# Fitting an antibody Fv to a fly protein

The starting design is an antibody Fv that sits against a single domain-containing protein from Muscinae flies, touching it with loops from both the heavy chain (HC) and the light chain (LC). Nothing here is measured: the structures are computed, and each edit's effect is inferred from how a model rates the interface.

Target: MFHKQYIVAILLLALLAPTIKARDFQSYGHKKHPTLDDHCYFKDHNLTIKVNETIFPTNIEDYCYKMFCRRFEDDYVIDVSFCPGATLVCGKRDYSKPFPECCGICE

Starting design: VH: QVQLVQSGAEVKKPGSSVKVSCKASGYNFTFGLMHWVRQAPGQGLEWIGVIDPGEGHTAYNQKFKGRATITADKSTSTAYMELSSLRSEDTAVYYCARELSLGFGRIRGLDVWGQGTLVTVSS VL: QIQLTQSPSSLSASVGDRVTITCSASSSVNKVYWYQQKPGKAPKAWIYKTSNLASGVPSRFSGSGSGTDYTLTISSLQPEDFATYYCQQWDDVTATFGGGTKVEIK

The predicted pose of the binder on its target:
């Protein structure tokens, strides 16, 4: 019971479910790489990510994000972080740069 | 399913103010930007400004800065546009329109529009 | 500020004709958006990011262009295509619209 409350307490870190959706964060389940063990695969952008590693893709127009590959039970999950809400109106995107620099800065 | 419903038509005198509402339903109101666009009779589309309902940040067309005020109420999923010091040339249909900015990629199209609110300014 | 000029401002064409509408920017832009508006109705998203058709848009519509010159093309005009078409681009967070092109069926 207390170990499961411990897991609930780290829900604020967005690690407890295969699918979590928030304004600047989303988890995607069922992302096992089709041929590589201990890797996630993000098919939309053809990205391969080793378990427990984070990547910061660049030069994808309209996309500024970082991705983290993790296991959850027998599943493979990709956690995607997006630009902060504050930069939606005022931040100028620069997709040549890694997250979070690609989000721009609000004055 | 996704819907923007605006307040009814208004007739105003020069020098007064108008406040148009836009109620959103069918999506999380804070997951998109809300734009305001107007169209004078027989004319094209003119952008007024935008709000991020999640954090309250706004930007305005310089033409309307000082006269237009865009706000949002998260508890009622409603955006507002107030235009002050009205003139006859402010007679137009005023639209709210959503830019979906949900997390993954920034598509930037105005994909859902309200039905429009006719504001008539006459003496 | 970037200005968008649409050509022609209006046109009349017959059912089955190929129609091309142009949108010219005063300086280079990355992509444009197109909206269809019928009389008395709100605009509808029609083409996003230059060439991608919005949901429900017939395949006879296409968009193309780069830099300062963009087009919307109707390969075989139909009676339901009577509308005004607006191009739009983003200058950072600011939307700017073209003056519109009214399409009438002969």
């Amino acid at each position: 019971m207390f170990h499961k409350q411990y897991i609930v307490a780290i829900l604020l870190l967005a690690l407890l479910a295969p699918t979590i959706k928030a304004r600047d964060f989303q988890s995607y389940g069922h992302k096992k790489h089709p041929t590589l063990d201990d890797h996630c695969y993000f098919k939309d952008h053809n990205l391969t990510i080793k378990v427990n590693e984070t990547i910061f893709p660049t030069n994808i127009e309209d996309y500024c994000y970082k991705m983290f590959c993790r296991r959850f039970e027998d599943d493979y999950v990709i956690d995607v972080s997006f630009c902060p809400g504050a930069t939606l109106v005022c931040g100028k995107r620069d997709y040549s740069k890694p997250f979070p620099e690609c989000c721009g800065i609000c004055e | 399913q996704v819907q923007l419903v605006q307040s009814g038509a208004e007739v105003k005198k020069p020098g007064s103010s108008v406040k148009v509402s836009c109620k959103a339903s069918g999506y999380n109101f804070t997951f998109g930007l809300m734009h305001w666009v107007r169209q004078a009779p027989g004319q094209g589309l003119e952008w007024i400004g935008v709000i991020d309902p999640g954090e309250g940040h706004t930007a305005y067309n310089q033409k309307f800065k000082g006269r237009a005020t865009i706000t949002a109420d998260k508890s009622t999923s409603t955006a507002y546009m107030e235009l002050s010091s009205l003139r006859s040339e402010d007679t137009a249909v005023y639209y709210c329109a959503r830019e979906l900015s949900l997390g993954f990629g920034r598509i930037r199209g105005l994909d859902v529009w309200g039905q429009g609110t006719l504001v008539t300014v006459s003496s | 500020q970037i200005q968008l000029t649409q050509s022609p401002s209006s046109l009349s064409a017959s059912v089955g004709d190929r129609v091309t509408i142009t949108c010219s920017a005063s300086s280079s832009v990355n992509k444009v958006y197109w909206y269809q508006q019928k009389p008395g109705k709100a605009p509808k998203a029609w083409i996003y990011k230059t060439s991608n058709l919005a949901s429900g848009v017939p395949s006879r519509f296409s968009g193309s262009g780069s830099g300062t010159d963009y087009t919307l093309t109707i390969s075989s005009l139909q009676p339901e295509d009577f509308a005004t078409y607006y191009c739009q681009q983003w200058d950072d967070v600011t939307a700017t619209f073209g003056g519109g092109t009214k399409v009438e069926i002969k």

Numbering is sequential along each chain, with no antibody scheme. Binder residues carry HC or LC, and unprefixed residues belong to the target.

HC F104 lies in a largely aromatic patch that includes F42, Y63, Y65, V80 and F82. HC L33, HC E55 and HC H57 meet the stretch from G85 to V89, while HC D52 forms a salt bridge with R23. LC K31 and LC K49 face an acidic loop carrying E61 and D62. This is the first baseline, meaning the best design so far, on which the next is built and against which it is judged.

## The heavy chain around R23 and A86

What do HC F31Y, HC E55H and LC K49R do to the strength of the complex?

Prediction: Nothing notable. HC Y31 still rests on R23, HC H55 stays against G85, and LC R49 keeps the salt bridge to D62. The hydrogen bond to the A86 backbone passes from HC E55 to HC H57, so much of the chemistry is preserved.

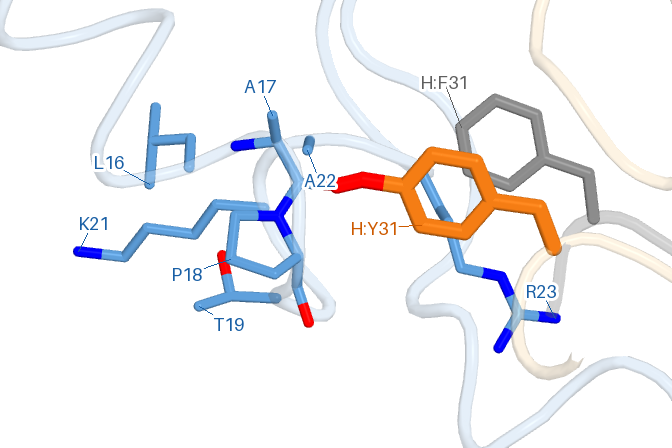
HC F31Y near K21, A22 and R23, with the old side chain gray, the new one orange and target residues blue. Dashes in these pictures mark polar contacts in a single prediction; some don't hold up in repeat predictions, and the text doesn't count them.

Do HC T30E and HC G103I raise binding?

Prediction: They don't; binding is flat. HC I103 reaches R23 and Q26, where glycine offered little, and the HC E30 backbone hydrogen-bonds to R23. Possibly offsetting this, HC F104 loses F42 and HC E55 loses its bond to A86.

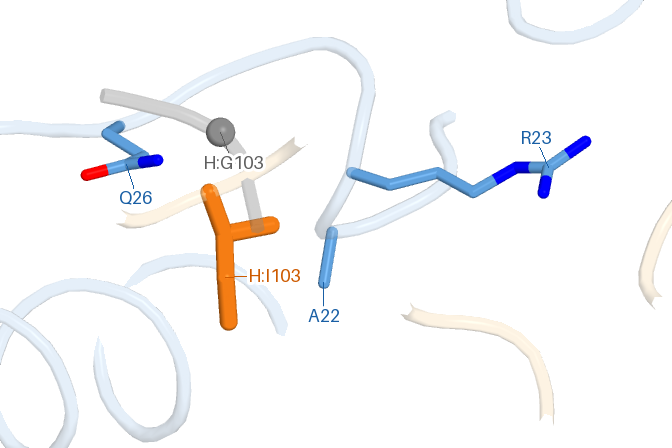
HC G103I with A22, R23 and Q26, the old binder laid onto the new pose.

Do HC F31M, HC D52W and LC K49Y push affinity up or down?

Prediction: Neither direction, it seems. HC M31 lets go of K21 and R23, and HC W52 trades the R23 salt bridge for packing against G85 and A86. LC Y49 holds D62 by a hydrogen bond in place of a charge pair.

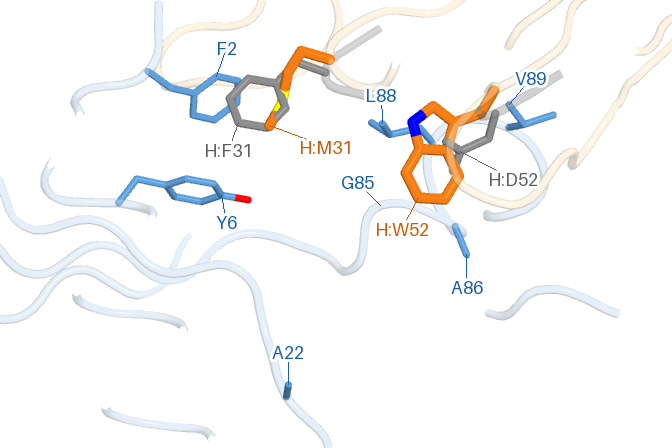
HC D52W and HC F31M, with target residues including A22, G85, A86 and L88.

For binding, is the design with HC E55W and HC G105N an upgrade or a downgrade?

Prediction: A downgrade. In the baseline, HC E55 bonds to the A86 backbone and HC G105 grazes D62 and Y63. Larger side chains may fit poorly there, but the modelled complex is too uncertain to show what changes.

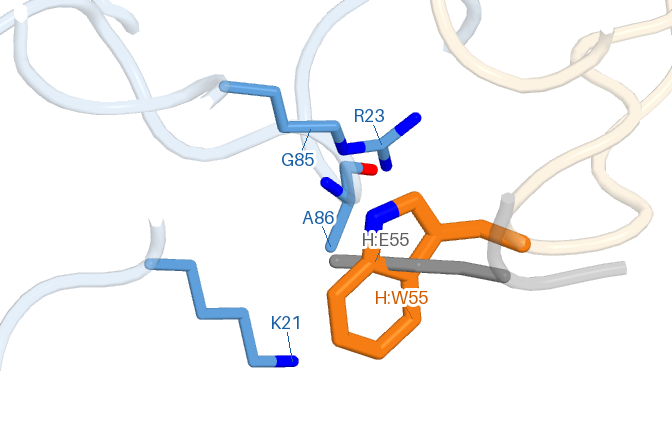
HC E55W beside K21, R23, G85 and A86.

## The helix at L88 and V89

What do HC S101I and HC R106A do to the strength of the complex?

Prediction: They strengthen it. HC I101 sets a hydrophobic side chain against L88, which serine hardly reached. HC A106 gives up the arginine's contacts, including hydrogen bonds to the D62 and L88 backbones, but removes a positive charge close to R93. Better packing, less repulsion or both could be responsible. Both edits enter the baseline.

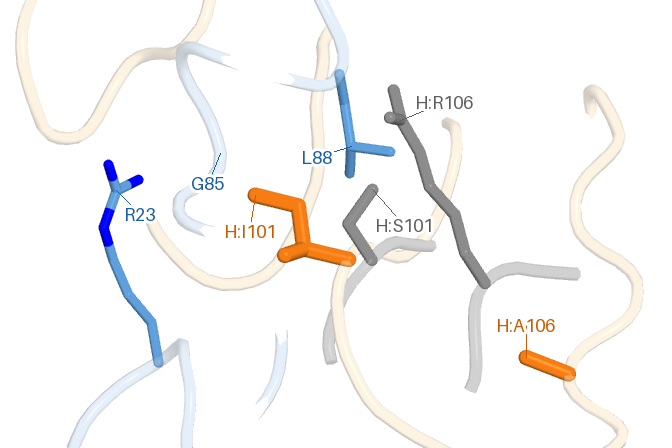
HC R106A and HC S101I with R23, G85 and L88, the old binder laid onto the new pose.

Do HC D52Y and LC T94P raise binding?

Prediction: They don't; it stays about level. The binder shifts, and HC Y52 lies against G85 and L88 as contacts with R23, including the salt bridge, fall away. It looks like an even trade. Neither residue at LC 94 makes a lasting contact.

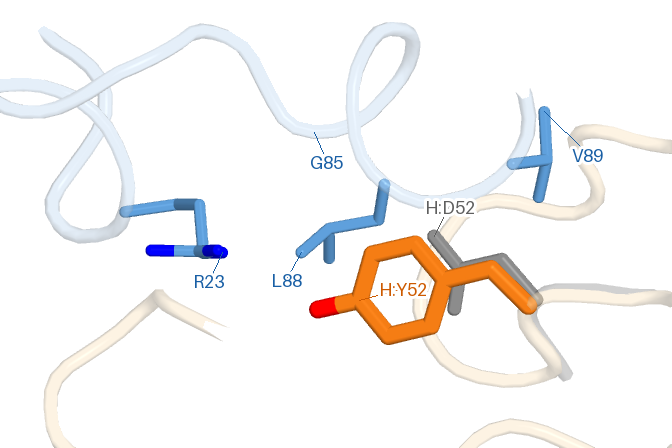
HC D52Y with R23, G85, L88 and V89, the old binder laid onto the new pose.

Which way do HC F31Y, HC L33I and HC F104S push affinity?

Prediction: Down, by a lot. No reliable pose emerges. Serine cannot fill the aromatic patch as HC F104 does, which makes that edit a likely cause. However, HC L33 touches L88 and V89, and HC F31 touches A22 and R23, so their replacements may also contribute.

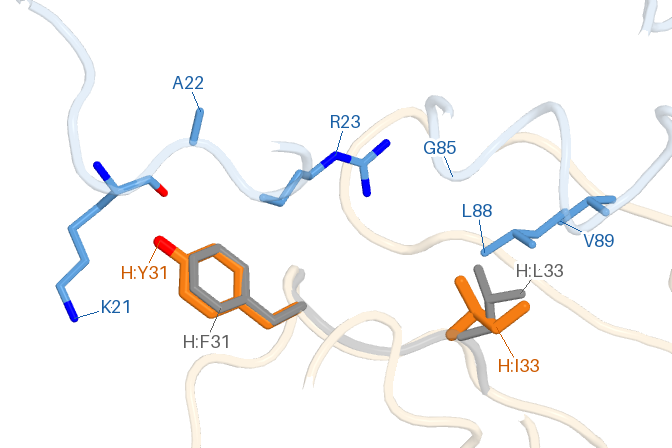
HC F31Y and HC L33I near A22, R23, L88 and V89, laid onto the baseline's pose.

For binding, is combining HC V50W, HC T58S and HC R108H an upgrade or a downgrade?

Prediction: A large downgrade. In the baseline, HC V50 sits against V89, while HC T58 and HC R108 only brush the helix. Tryptophan may be too bulky for the valine's place, though without a dependable pose that remains a guess.

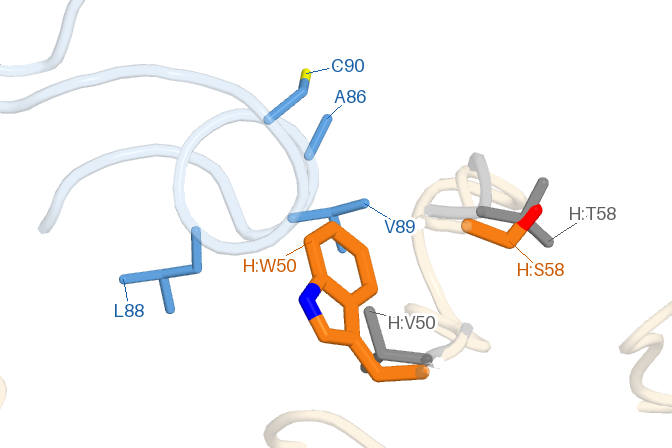
HC V50W and HC T58S near A86, L88, V89 and C90, laid onto the baseline's pose.

## The third heavy-chain loop and the aromatic patch

What do HC D52Y, HC G103P and HC F104R do to the strength of the complex?

Prediction: They strengthen it. The pose shifts, and HC P103 takes over F42, Y63, Y65 and V80 from HC F104. Proline offers a nonpolar ring and restricts the backbone, which may help seat the loop. HC R104 lies against Y28, despite the like charge of target K31 nearby. HC Y52 exchanges the R23 salt bridge for G85 and L88, and HC F31 moves onto Q26 and F82.

The patch thus stays covered without the phenylalanine. HC D52Y made little difference in an earlier design, which points toward the loop edits without separating them. All three are carried forward.

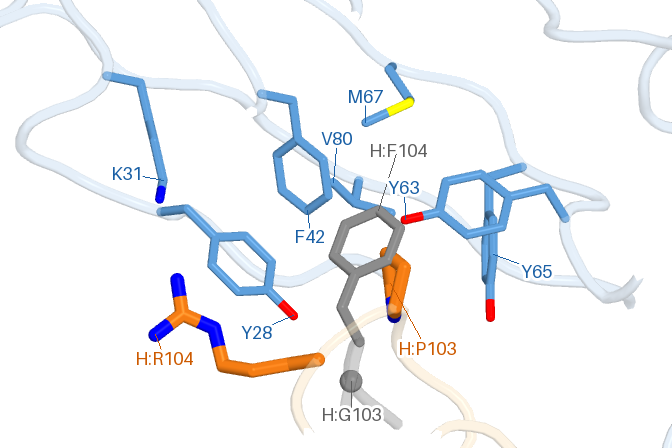
HC F104R and HC G103P among target Y28, K31, F42, Y63, Y65 and V80.

Do HC Y52N and HC I101E raise binding?

Prediction: They don't; they lower it sharply. Both original side chains lean on L88, and HC I101 also meets F82. The new design cannot be placed with confidence, but a small amide and a charged carboxylate are plausibly poor partners for this greasy surface.

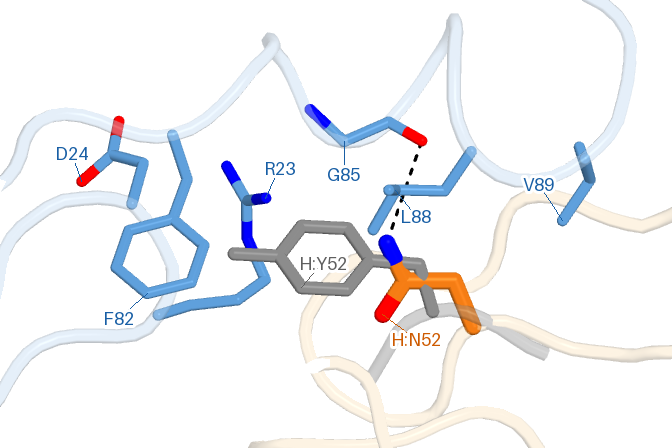
HC Y52N with R23, F82, G85 and L88.

Do HC I101L and LC K49Y move affinity up or down?

Prediction: Up. HC L101 keeps the isoleucine's contacts with F82 and L88 and its backbone bond to Y65. LC Y49 replaces the D62 salt bridge with packing against D62 and hydrogen bonds to D62 and the E61 backbone. The tyrosine changes more contacts, but leucine's shape may matter too, and an earlier design containing LC K49Y was neutral. Both join the baseline.

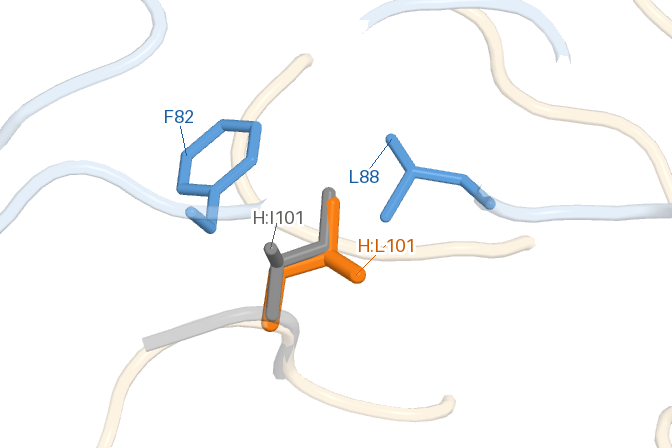
HC I101L beside F82 and L88.

For binding, is the design with HC L101I and HC R104F an upgrade or a downgrade?

Prediction: A large downgrade. HC R104 only skims D44, whereas HC F104 returns to the aromatic patch. The binder shifts, however: HC I101 lacks the leucine's Y65 bond and F82 contact, and HC F31 leaves R23, Q26 and F82. The phenylalanine may be competing with HC P103 for one site.

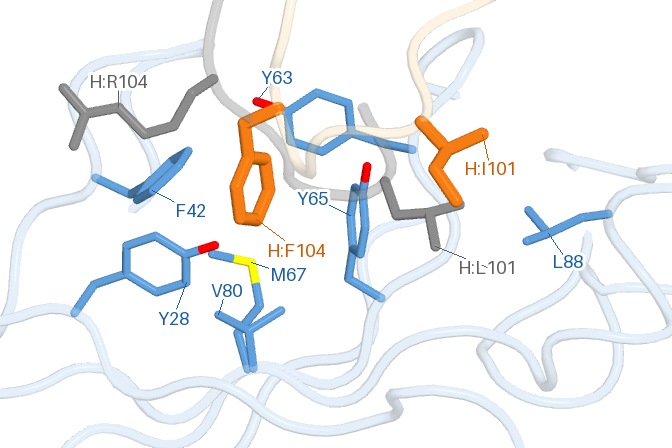
HC R104F and HC L101I with Y28, F42, Y63, Y65, V80 and L88.

## The light chain, the acidic loop and the neighboring patch

What do HC L101I and HC R104F, together with LC N30R, do to the strength of the complex?

Prediction: They weaken it. The heavy chain rearranges much as before, while LC R30 forms a salt bridge with E61 where asparagine made a hydrogen bond. That edit is the only difference from the previous design, and the drop is smaller, so the charge pair may partly compensate.

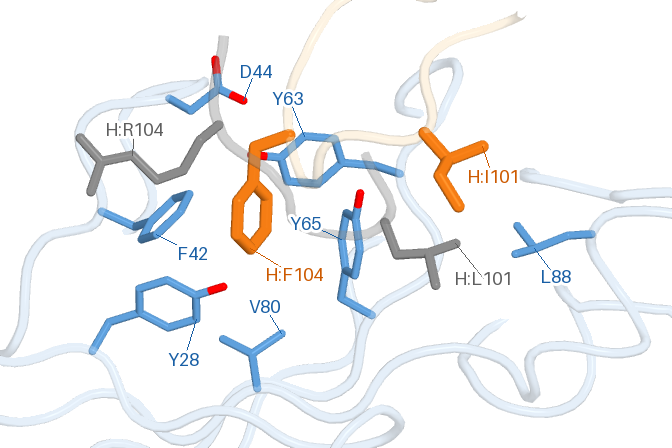
HC R104F and HC L101I with F42, D44, Y63, Y65 and L88.

Do LC Y33F, LC Y49F and LC V93P raise binding?

Prediction: They don't; binding is about the same. LC F49 loses the tyrosine's hydrogen bonds but lies against E61 and D62, LC F33 gives up a faint touch on D62, and LC P93 meets C90 where valine met V89. A new salt bridge from HC R108 to D62 may help balance the losses.

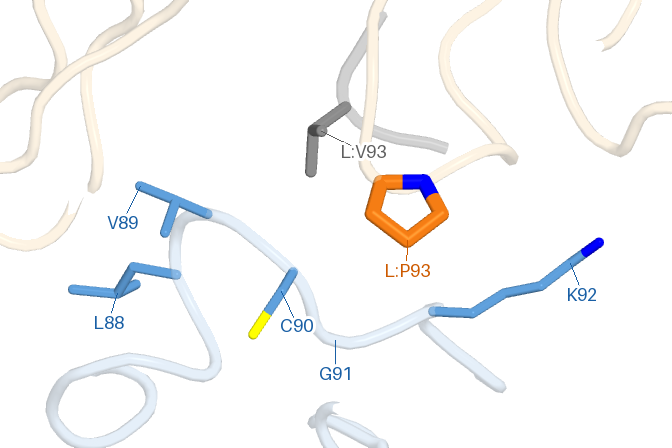
LC V93P beside the target stretch from L88 to K92.

Do HC R104F and LC T94P push affinity up or down?

Prediction: Down. HC F104 again enters the aromatic patch, the pose shifts, and HC F31 loses R23, Q26 and F82, even with HC L101 retained. LC 94 remains out of steady contact, so the phenylalanine is the likelier cause.

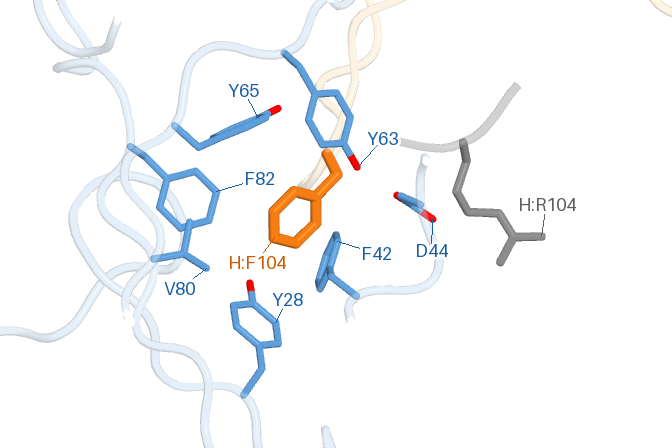
HC R104F with Y28, F42, Y63, Y65, V80 and F82, the old binder laid onto the new pose.

## The whole interface

The best design carries HC D52Y, HC S101L, HC G103P, HC F104R, HC R106A and LC K49Y. It is predicted to bind far better than the start, with a confidently modelled interface.

Final design: VH: QVQLVQSGAEVKKPGSSVKVSCKASGYNFTFGLMHWVRQAPGQGLEWIGVIYPGEGHTAYNQKFKGRATITADKSTSTAYMELSSLRSEDTAVYYCARELLLPRGAIRGLDVWGQGTLVTVSS VL: QIQLTQSPSSLSASVGDRVTITCSASSSVNKVYWYQQKPGKAPKAWIYYTSNLASGVPSRFSGSGSGTDYTLTISSLQPEDFATYYCQQWDDVTATFGGGTKVEIK

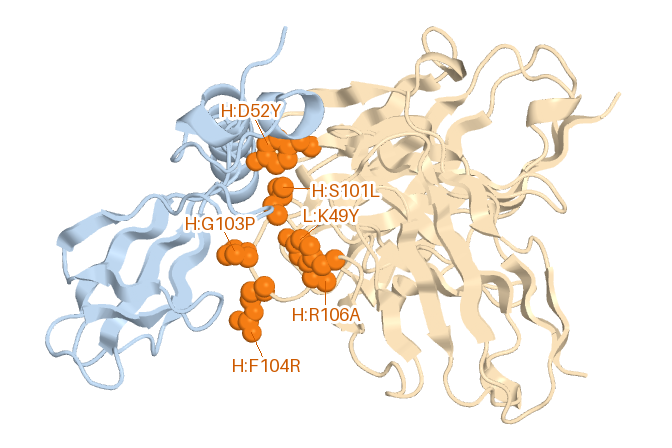
The final complex, with the target pale blue, the binder pale orange and side chains that differ from the start as orange spheres.

The predictions favor a nonpolar center. HC P103 covers F42, Y63, Y65 and V80, while leucine at HC 101 and tyrosine at HC 52 share F82 and L88. HC F31 and HC L102 pack against Q26 and F82, and the compact HC V50 meets V89. At the edge, the favored design offers hydrogen-bond donors and complementary charges: LC N30, LC K31 and LC Y49 for E61 and D62, and LC D92 for K92.

The predictions disfavor designs that put small polar or acidic side chains against L88, add bulk at HC 50, or leave the aromatic patch without a nonpolar partner, though each lesson comes from combined edits. Once proline occupies HC 103, they favor arginine over phenylalanine at HC 104, apparently because the patch is best served by a single occupant that lets the neighboring loops stay seated.